# Binder variants against a probable Fe(2+)-trafficking protein

Target, a probable Fe(2+)-trafficking protein from Gammaproteobacteria: MSKIFCKKYQTELDALNIAPVPGEKGQYIKDNYSAKAWSDWLDLQTMLINENQLDLSNKENRKWLNDQMEKYLNNSDYQKPSGYIPQ

Starting binder: GEEEEEEDAEEAAEALQFFLNYLQSKMSKKGIKFKANISEEDKGGKTEFIVELKSDDERLKQIIRKFIKKIEKKFGVKIRLIQ

The predicted pose of the binder on its target:
């Protein structure tokens, strides 16, 4: 498993094997973030979906989740679910 | 129109991908693993989706089938679920 310098955690961690989303966004994430950062985002996303009861067929909800993803990966201000403990 | 149909297909693909990612995370927390892939098939200029699911869990299949039906109805697309 290859290593990459993860921009979120500022340390060398295991890289993603494949781009986690389609297109240039996916390649950028793969090139700049670790598998751990992505896995931690998916856990946070699941909590956000459940806590806010987001309907994933709704484009506005998916856009909001993408905005939260960008903030989370860049360590900016994002909505934190109740009981969330960052790793 | 053709532009509207292309937008509906793109939105359907996005919704399917978000839902499958959500299920992967949710089921992994329960120790349940499955594999699912989305592919597209072009039939006569129309996009049809194929969701390939590798799982023996019938409840998971029903959850996915329900969401597929919702997306088919909402976006006017055809989605086949296969194993």
């Amino acid at each position: 498993m290859s290593k990459i310098f993860c921009k979120k955690y500022q340390t060398e961690l295991d890289a993603l094997n494949i781009a986690p989303v389609p297109g240039e966004k996916g390649q950028y994430i793969k090139d700049n973030y670790s598998a751990k950062a992505w896995s931690d985002w998916l856990d946070l996303q699941t909590m956000l979906i459940n806590e806010n009861q987001l309907d994933l067929s709704n484009k506005e909800n998916r856009k909001w989740l993408n905005d939260q993803m960008e903030k989370y990966l860049n360590n900016s201000d994002y909505q934190k679910p109740s009981g969330y403990i960052p790793q | 129109g053709e532009e509207e149909e292309e937008e509906d297909a793109e939105e359907a693909a996005e919704a399917l991908q978000f839902f499958l990612n959500y299920l992967q995370s949710k089921m992994s927390k329960k120790g349940i693993k499955f594999k699912a892939n989305i592919s597209e098939e072009d039939k006569g200029g129309k996009t049809e989706f194929i969701v390939e699911l590798k799982s023996d869990d019938e409840r998971l299949k029903q959850i996915i089938r329900k969401f597929i039906k919702k997306i088919e109805k909402k976006f006017g697309v055809k989605i086949r679920l296969i194993q």

All structures and binding outcomes here are computational predictions, and none has been measured.

## 1. E11S and A15L

Against the starting design, our first template, E11S with A15L is predicted to give a much poorer binder. Both mutations sit on the binder's first helix. Glu11 lies against the target's Lys59 and forms a salt bridge with Arg62, which serine only grazes. Leu15 trades alanine's contact with Arg62 for the target's Leu56 and Ser57, while binder Phe19 and Phe67 lose hold of Leu56. Crowding and the lost charge pair could both contribute.

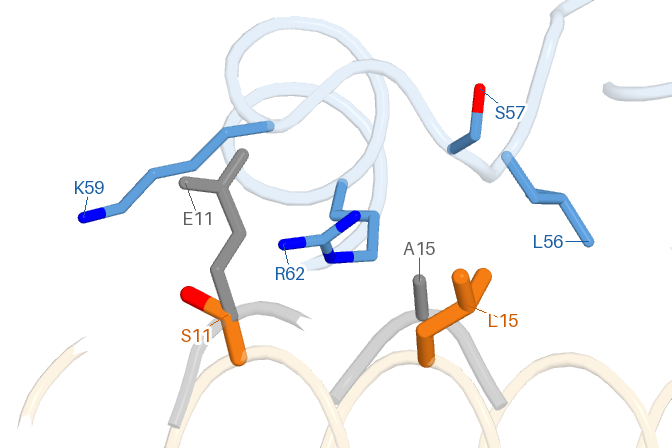
E11S and A15L near target Leu56, Ser57, Lys59 and Arg62, with old side chains gray, new ones orange and target residues blue. Throughout, dashed lines are the polar contacts of just the one model drawn; the text goes by what most predictions agree on, which may be fewer bonds.

## 2. E11Q

The E11Q variant is predicted to bind about as well as the template, which stays unchanged. Glutamine keeps the contact with target Lys59 and replaces the Arg62 salt bridge with a hydrogen bond, while binder Glu7 pairs up with Lys59. So a long, neutral polar side chain seems able to stand in for the acid here.

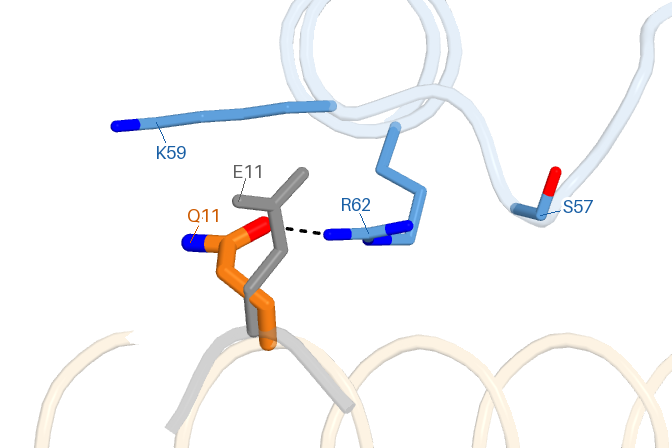
E11Q with target Ser57, Lys59 and Arg62.

## 3. F18E

The predicted effect of F18E on binding is unfavorable, so we keep the template. On the first helix, Phe18 rests against both Arg62 and Leu65 of the target. Glutamate retains only Arg62 and makes no salt bridge with it. An acid beside an arginine sounds attractive, but this spot appears to need nonpolar surface to cover the leucine.

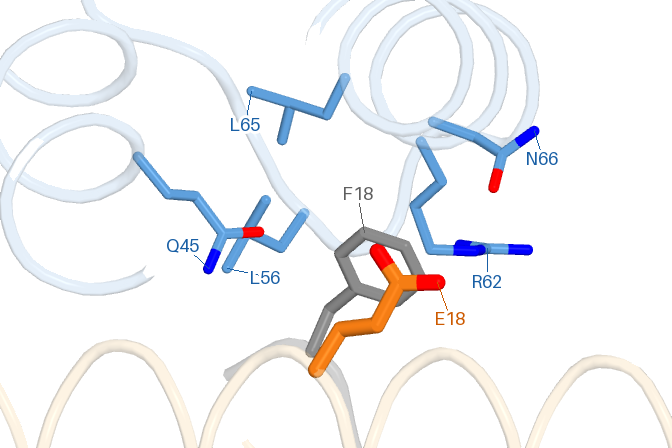
F18E among target Gln45, Leu56, Arg62, Leu65 and Asn66.

## 4. F18L and K74V

With F18L and K74V, modelled binding is diminished, and neither is kept. Leu18 still touches target Arg62 and Leu65 and adds Leu56, though binder Tyr22 loses its own Leu56 contact. On the second helix, Lys74 hydrogen-bonds to the backbone and side chain of target Ser57, and valine can do neither. Those bonds are a plausible cost, but so is losing the ring at 18.

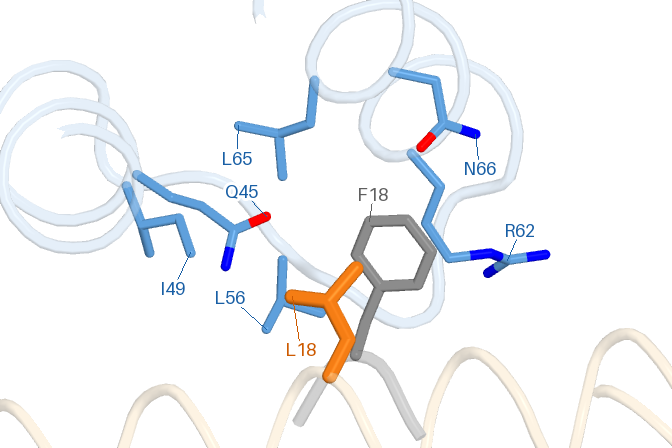
F18L among target Gln45, Ile49, Leu56, Arg62, Leu65 and Asn66.

## 5. E14K and Y22Q

Relative to the template, E14K plus Y22Q is predicted to weaken the binder greatly. Lys14 puts a positive charge where glutamate formed a salt bridge with target Arg62. Further along the first helix, Tyr22 nestles among the target's Thr46, Ile49, Asn50 and Leu56 and hydrogen-bonds to Asn50. Glutamine exchanges all that for a hydrogen bond to Gln45. Either loss could be serious, and both mutations are dropped.

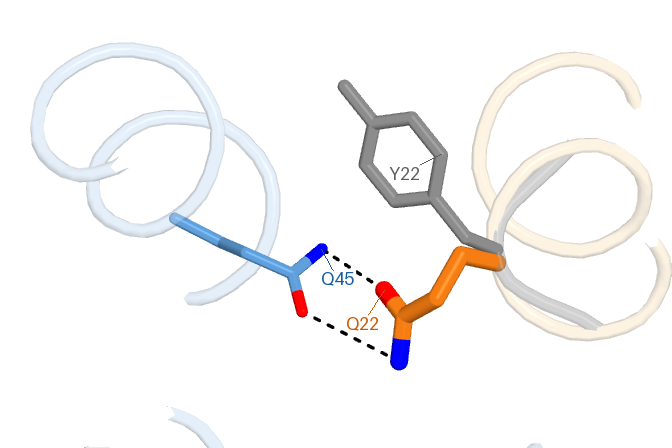
Y22Q beside target Gln45, with the old binder superimposed on the new pose.

## 6. F18Y

The F18Y variant is expected to bind about equally well, so Phe18 stays. Tyrosine covers target Arg62 and Leu65 just as phenylalanine does, and its hydroxyl finds no partner on the target. Set beside the glutamate result, this suggests that the shared ring does the useful work.

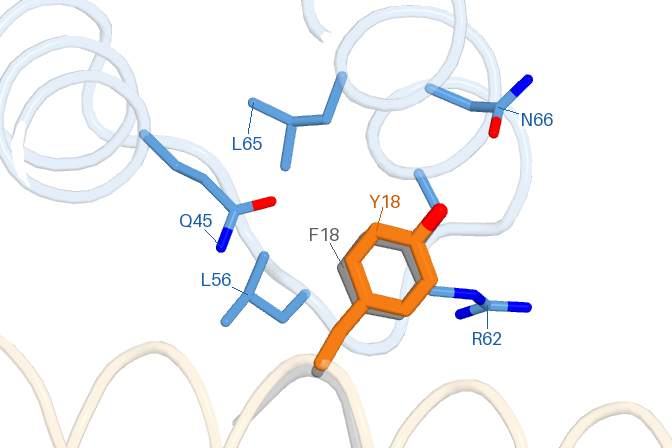
F18Y among target Gln45, Leu56, Arg62, Leu65 and Asn66.

## 7. A15S and F67D

The computed effect of A15S with F67D is strongly unfavorable, and the template stands. In the template, Ala15 touches target Arg62, and Phe67 on the second helix leans on Leu56 and Ser57. The variant cannot be placed reliably on the target, so its contacts are unknown. Putting a charge against a leucine is generally costly, but I can't separate that from the serine's effect.

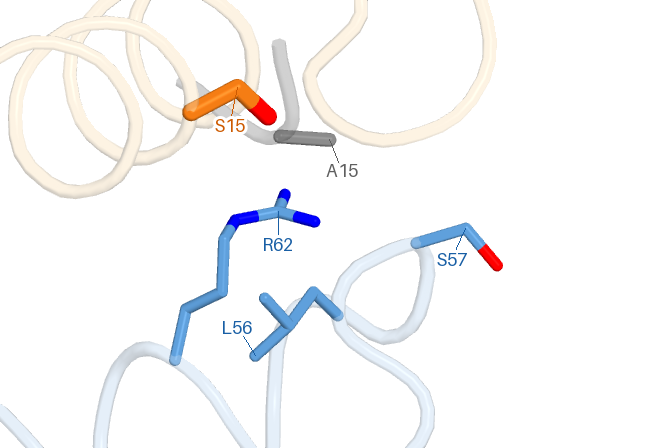
A15S with target Leu56, Ser57 and Arg62.

## 8. S25N and F75L

With S25N and F75L, predicted binding is enhanced, and this becomes the template. Like serine, Asn25 on the first helix touches target Leu42 and hydrogen-bonds to Asp43 and Thr46, although the bond to Leu42's backbone goes. Phe75 on the second helix only brushed target Ser57, and leucine makes no lasting contact. Elsewhere, binder Asn21 gains a hydrogen bond to the backbone of target Pro20, and Phe18 reaches target Asn66. These contacts don't clearly explain the gain or say which mutation provides it.

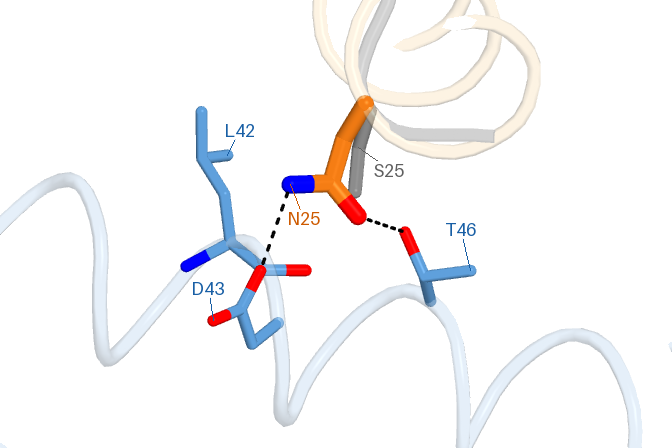
S25N facing target Leu42, Asp43 and Thr46.

## 9. F18D and N25Y

Against the new template, F18D with N25Y is predicted to make a far poorer binder, and both are discarded. Phe18 spans the target's Gln45, Arg62, Leu65 and Asn66, whereas aspartate touches only Arg62, echoing the glutamate. Tyr25 contacts target Leu42 and Asp43 and bonds to the backbone of Ser39, but forfeits the hydrogen bonds to Asp43 and Thr46. A smaller polar residue probably fits that pair better.

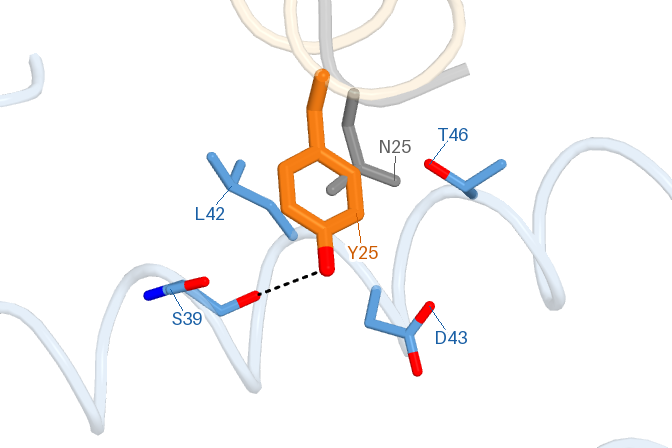
N25Y near target Ser39, Leu42, Asp43 and Thr46.

## 10. A15Y and K29T

The A15Y/K29T variant is expected to bind much worse, leaving the template as it is. Tyr15 keeps target Arg62 and extends to Leu56 and Ser57, but binder Phe67 loses both of those, and Lys70 loses its salt bridge to target Asp55. As with leucine, bulk at 15 seems to displace the second helix's contacts. Thr29, on the first helix, also gives up lysine's salt bridge to target Asp43.

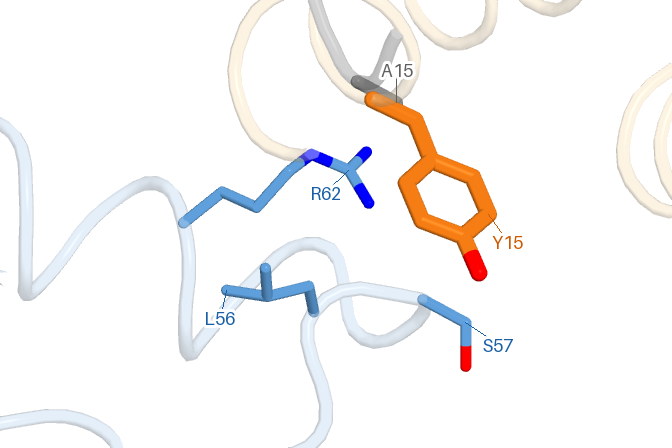
A15Y with target Leu56, Ser57 and Arg62.

## 11. N21Q and F67L

The predicted effect of N21Q with F67L is unfavorable, so the pair is not adopted. On the first helix, Gln21 swaps asparagine's hydrogen bond to the target's Pro20 backbone for contact with Leu42. Leu67 fails to keep phenylalanine's hold on target Leu56 and Ser57, and binder Ile71 slips off Ser57 too. Being hydrophobic may not be enough at 67 without the ring's reach.

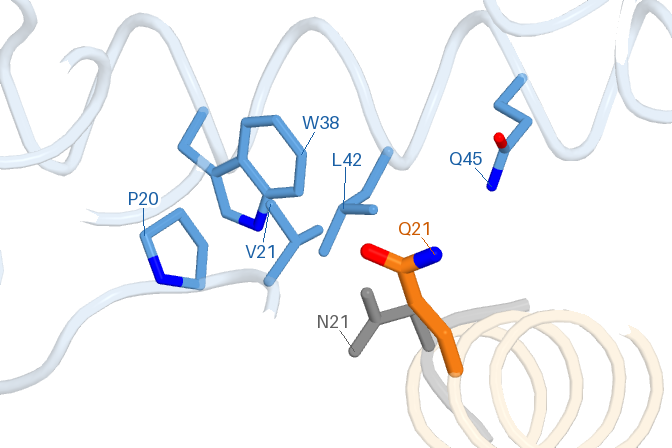
N21Q among target Pro20, Val21, Trp38, Leu42 and Gln45.

## 12. K29A and I71V

With K29A and I71V, modelled binding is essentially preserved, and the template is retained. Alanine removes the salt bridge to target Asp43, and the shorter Val71 on the second helix only skims target Ser57. Neither contact looks essential, which points toward A15Y as the bigger problem in variant 10.

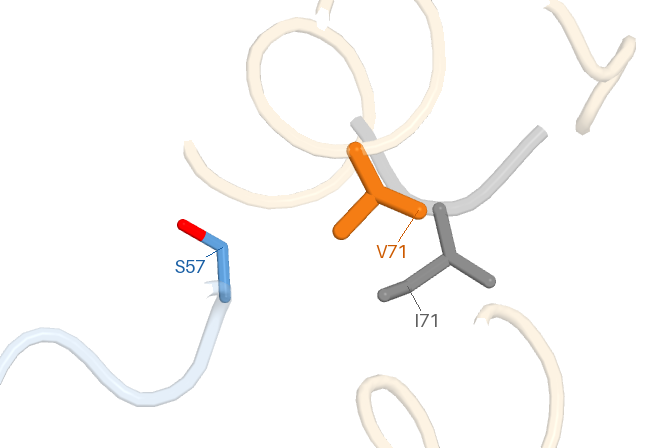
I71V beside target Ser57.

## 13. N21Q

Against the template, N21Q alone is predicted to give a better binder, and it is carried forward. The extra methylene brings Gln21 against target Leu42 in place of the bond to Pro20, and binder Asn25 gains a hydrogen bond to Leu42's backbone. That closer fit around Leu42 plausibly explains the gain. Variant 11 differs only by F67L, so that mutation evidently masked a helpful one.

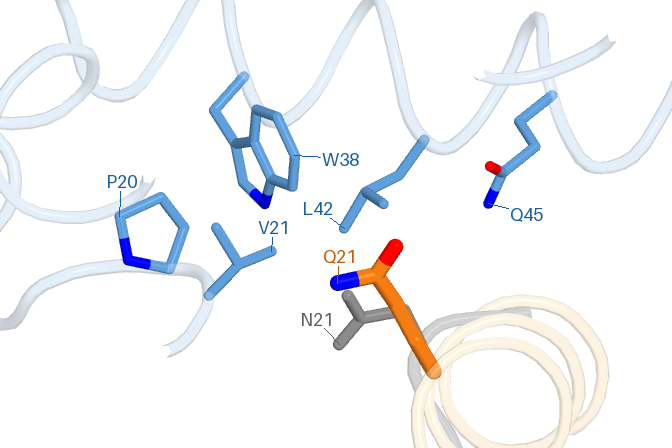
N21Q with target Pro20, Val21, Trp38, Leu42 and Gln45.

## 14. E14R and K74A

The E14R/K74A variant is expected to bind far worse than the updated template and is set aside. Arg14 replaces the salt bridge to target Arg62 with a like charge that hardly touches it. Ala74 loses lysine's contact with target Ser57, including the backbone hydrogen bond. Both positions have featured in earlier predicted losses, but never alone, so the blame can't be divided.

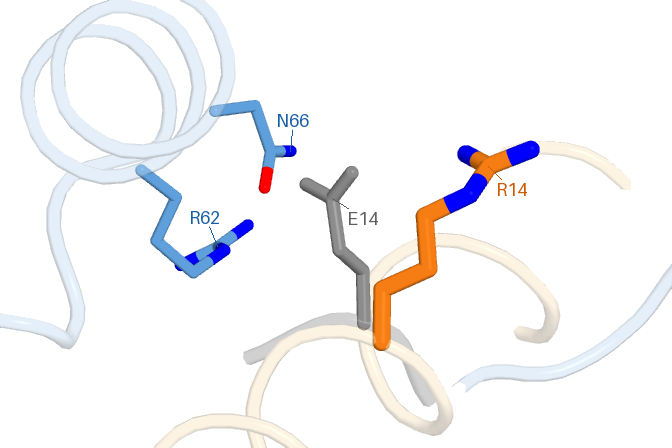
E14R near target Arg62 and Asn66.

## 15. E14A and Y22F

The computed effect of E14A with Y22F is strongly unfavorable, and neither is kept. Ala14 loses the salt bridge to target Arg62 without introducing any repulsion. Phe22 still sits against the target's Thr46, Ile49 and Leu56 but loses Asn50, having no hydroxyl to bond with it. Binder Phe19 also comes off Leu56. Since most of the ring's packing survives, I suspect one or both polar links matter considerably.

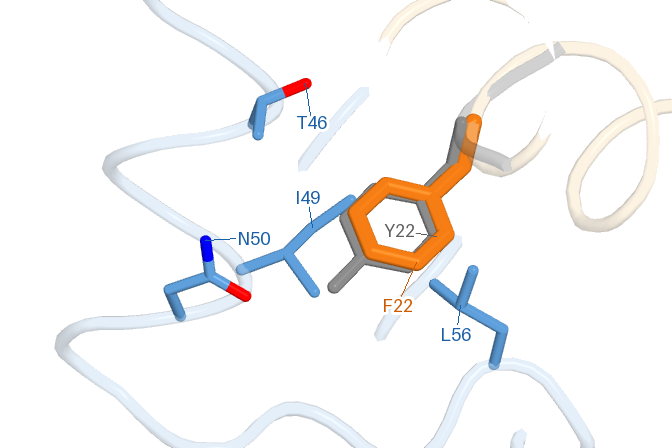
Y22F among target Thr46, Ile49, Asn50 and Leu56.

## 16. E11T and F67N

With E11T and F67N, predicted binding is greatly diminished, so the template stays. Thr11 manages a backbone hydrogen bond to target Arg62, but loses the salt bridge and the Lys59 contact. Asn67 leaves target Leu56 and Ser57, and binder Phe19 loses Leu56 as well. The result fits a need for length at 11 and a ring at 67, without isolating either.

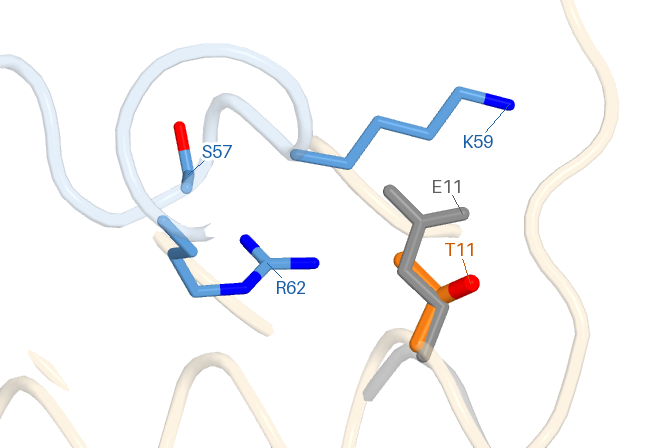
E11T near target Ser57, Lys59 and Arg62.

## 17. E11K and K70Q

Compared with the template, E11K plus K70Q is predicted to yield a much weaker binder, and both are rejected. Lys11 gives up the salt bridge to target Arg62 and brings a positive charge close to target Lys59. On the second helix, Gln70 loses lysine's salt bridge to target Asp55 and scarcely reaches Ser57. Charge matching suffers on both helices, which likely explains the drop.

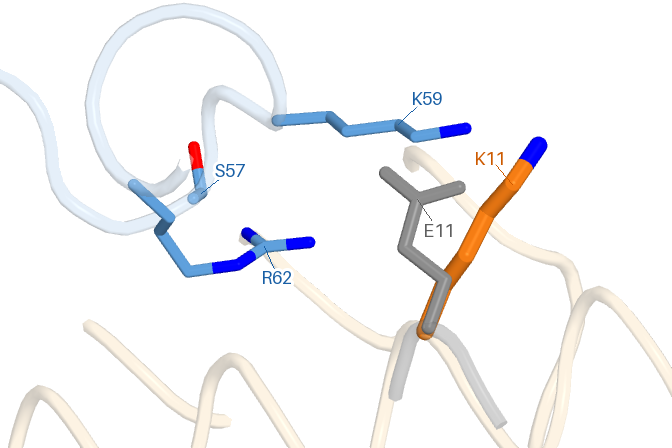
E11K near target Ser57, Lys59 and Arg62.

## 18. Q17F and L75Y

The Q17F/L75Y variant is predicted to bind better, and both mutations join the template. On the first helix, Gln17 touches only Pro22 of a target loop, while phenylalanine covers Val21 too, a natural match for two nonpolar residues. Tyr75 hydrogen-bonds to the backbone of target Ser57, where leucine had no stable contact. Either or both could supply the gain.

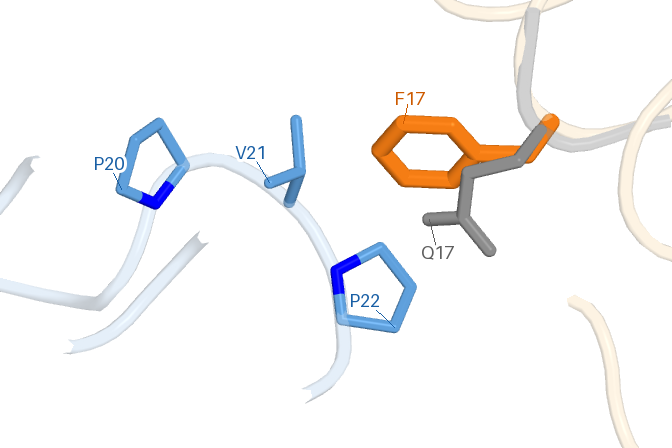
Q17F beside target Pro20, Val21 and Pro22.

## What the predictions favor

The best design carries Q17F, N21Q, S25N and F75Y (by way of leucine). It is predicted to bind far better than the start, with a confidently modelled interface.

Final binder: GEEEEEEDAEEAAEALFFFLQYLQNKMSKKGIKFKANISEEDKGGKTEFIVELKSDDERLKQIIRKFIKKIEKKYGVKIRLIQ

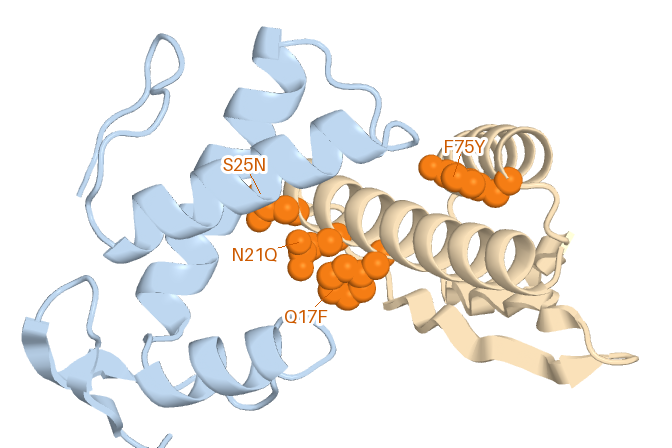
The final complex, target pale blue and binder pale orange, with side chains that differ from the start as orange spheres.

On the binder's first helix, the predictions favor glutamates at 11 and 14 facing the target's Lys59 and Arg62, with glutamine tolerated at 11. Position 18 wants an aromatic ring over target Arg62 and Leu65, and 22 a tyrosine among Thr46, Ile49, Asn50 and Leu56. The best design also sets Phe17 on the target's Val21 and Pro22, Gln21 against Leu42, and a compact hydrogen-bonding residue at 25 toward Asp43 and Thr46.

The second helix holds the target loop from Asp55 to Ser57. Here the favored set is Phe67 against Leu56 and Ser57, Lys70 paired with Asp55, and the hydrogen-bond donors Lys74 and Tyr75 aimed at Ser57's backbone. Binder positions 29 and 71 look more forgiving.

The predictions argue against positive charges at binder positions 11 and 14, bulk at 15 or 25, acids at 18, and removing the ring at 67. Most of these were tested in pairs, so the firmest single-residue lessons are to choose glutamine over asparagine at 21 and to keep glutamate out of 18 and leucine out of 67.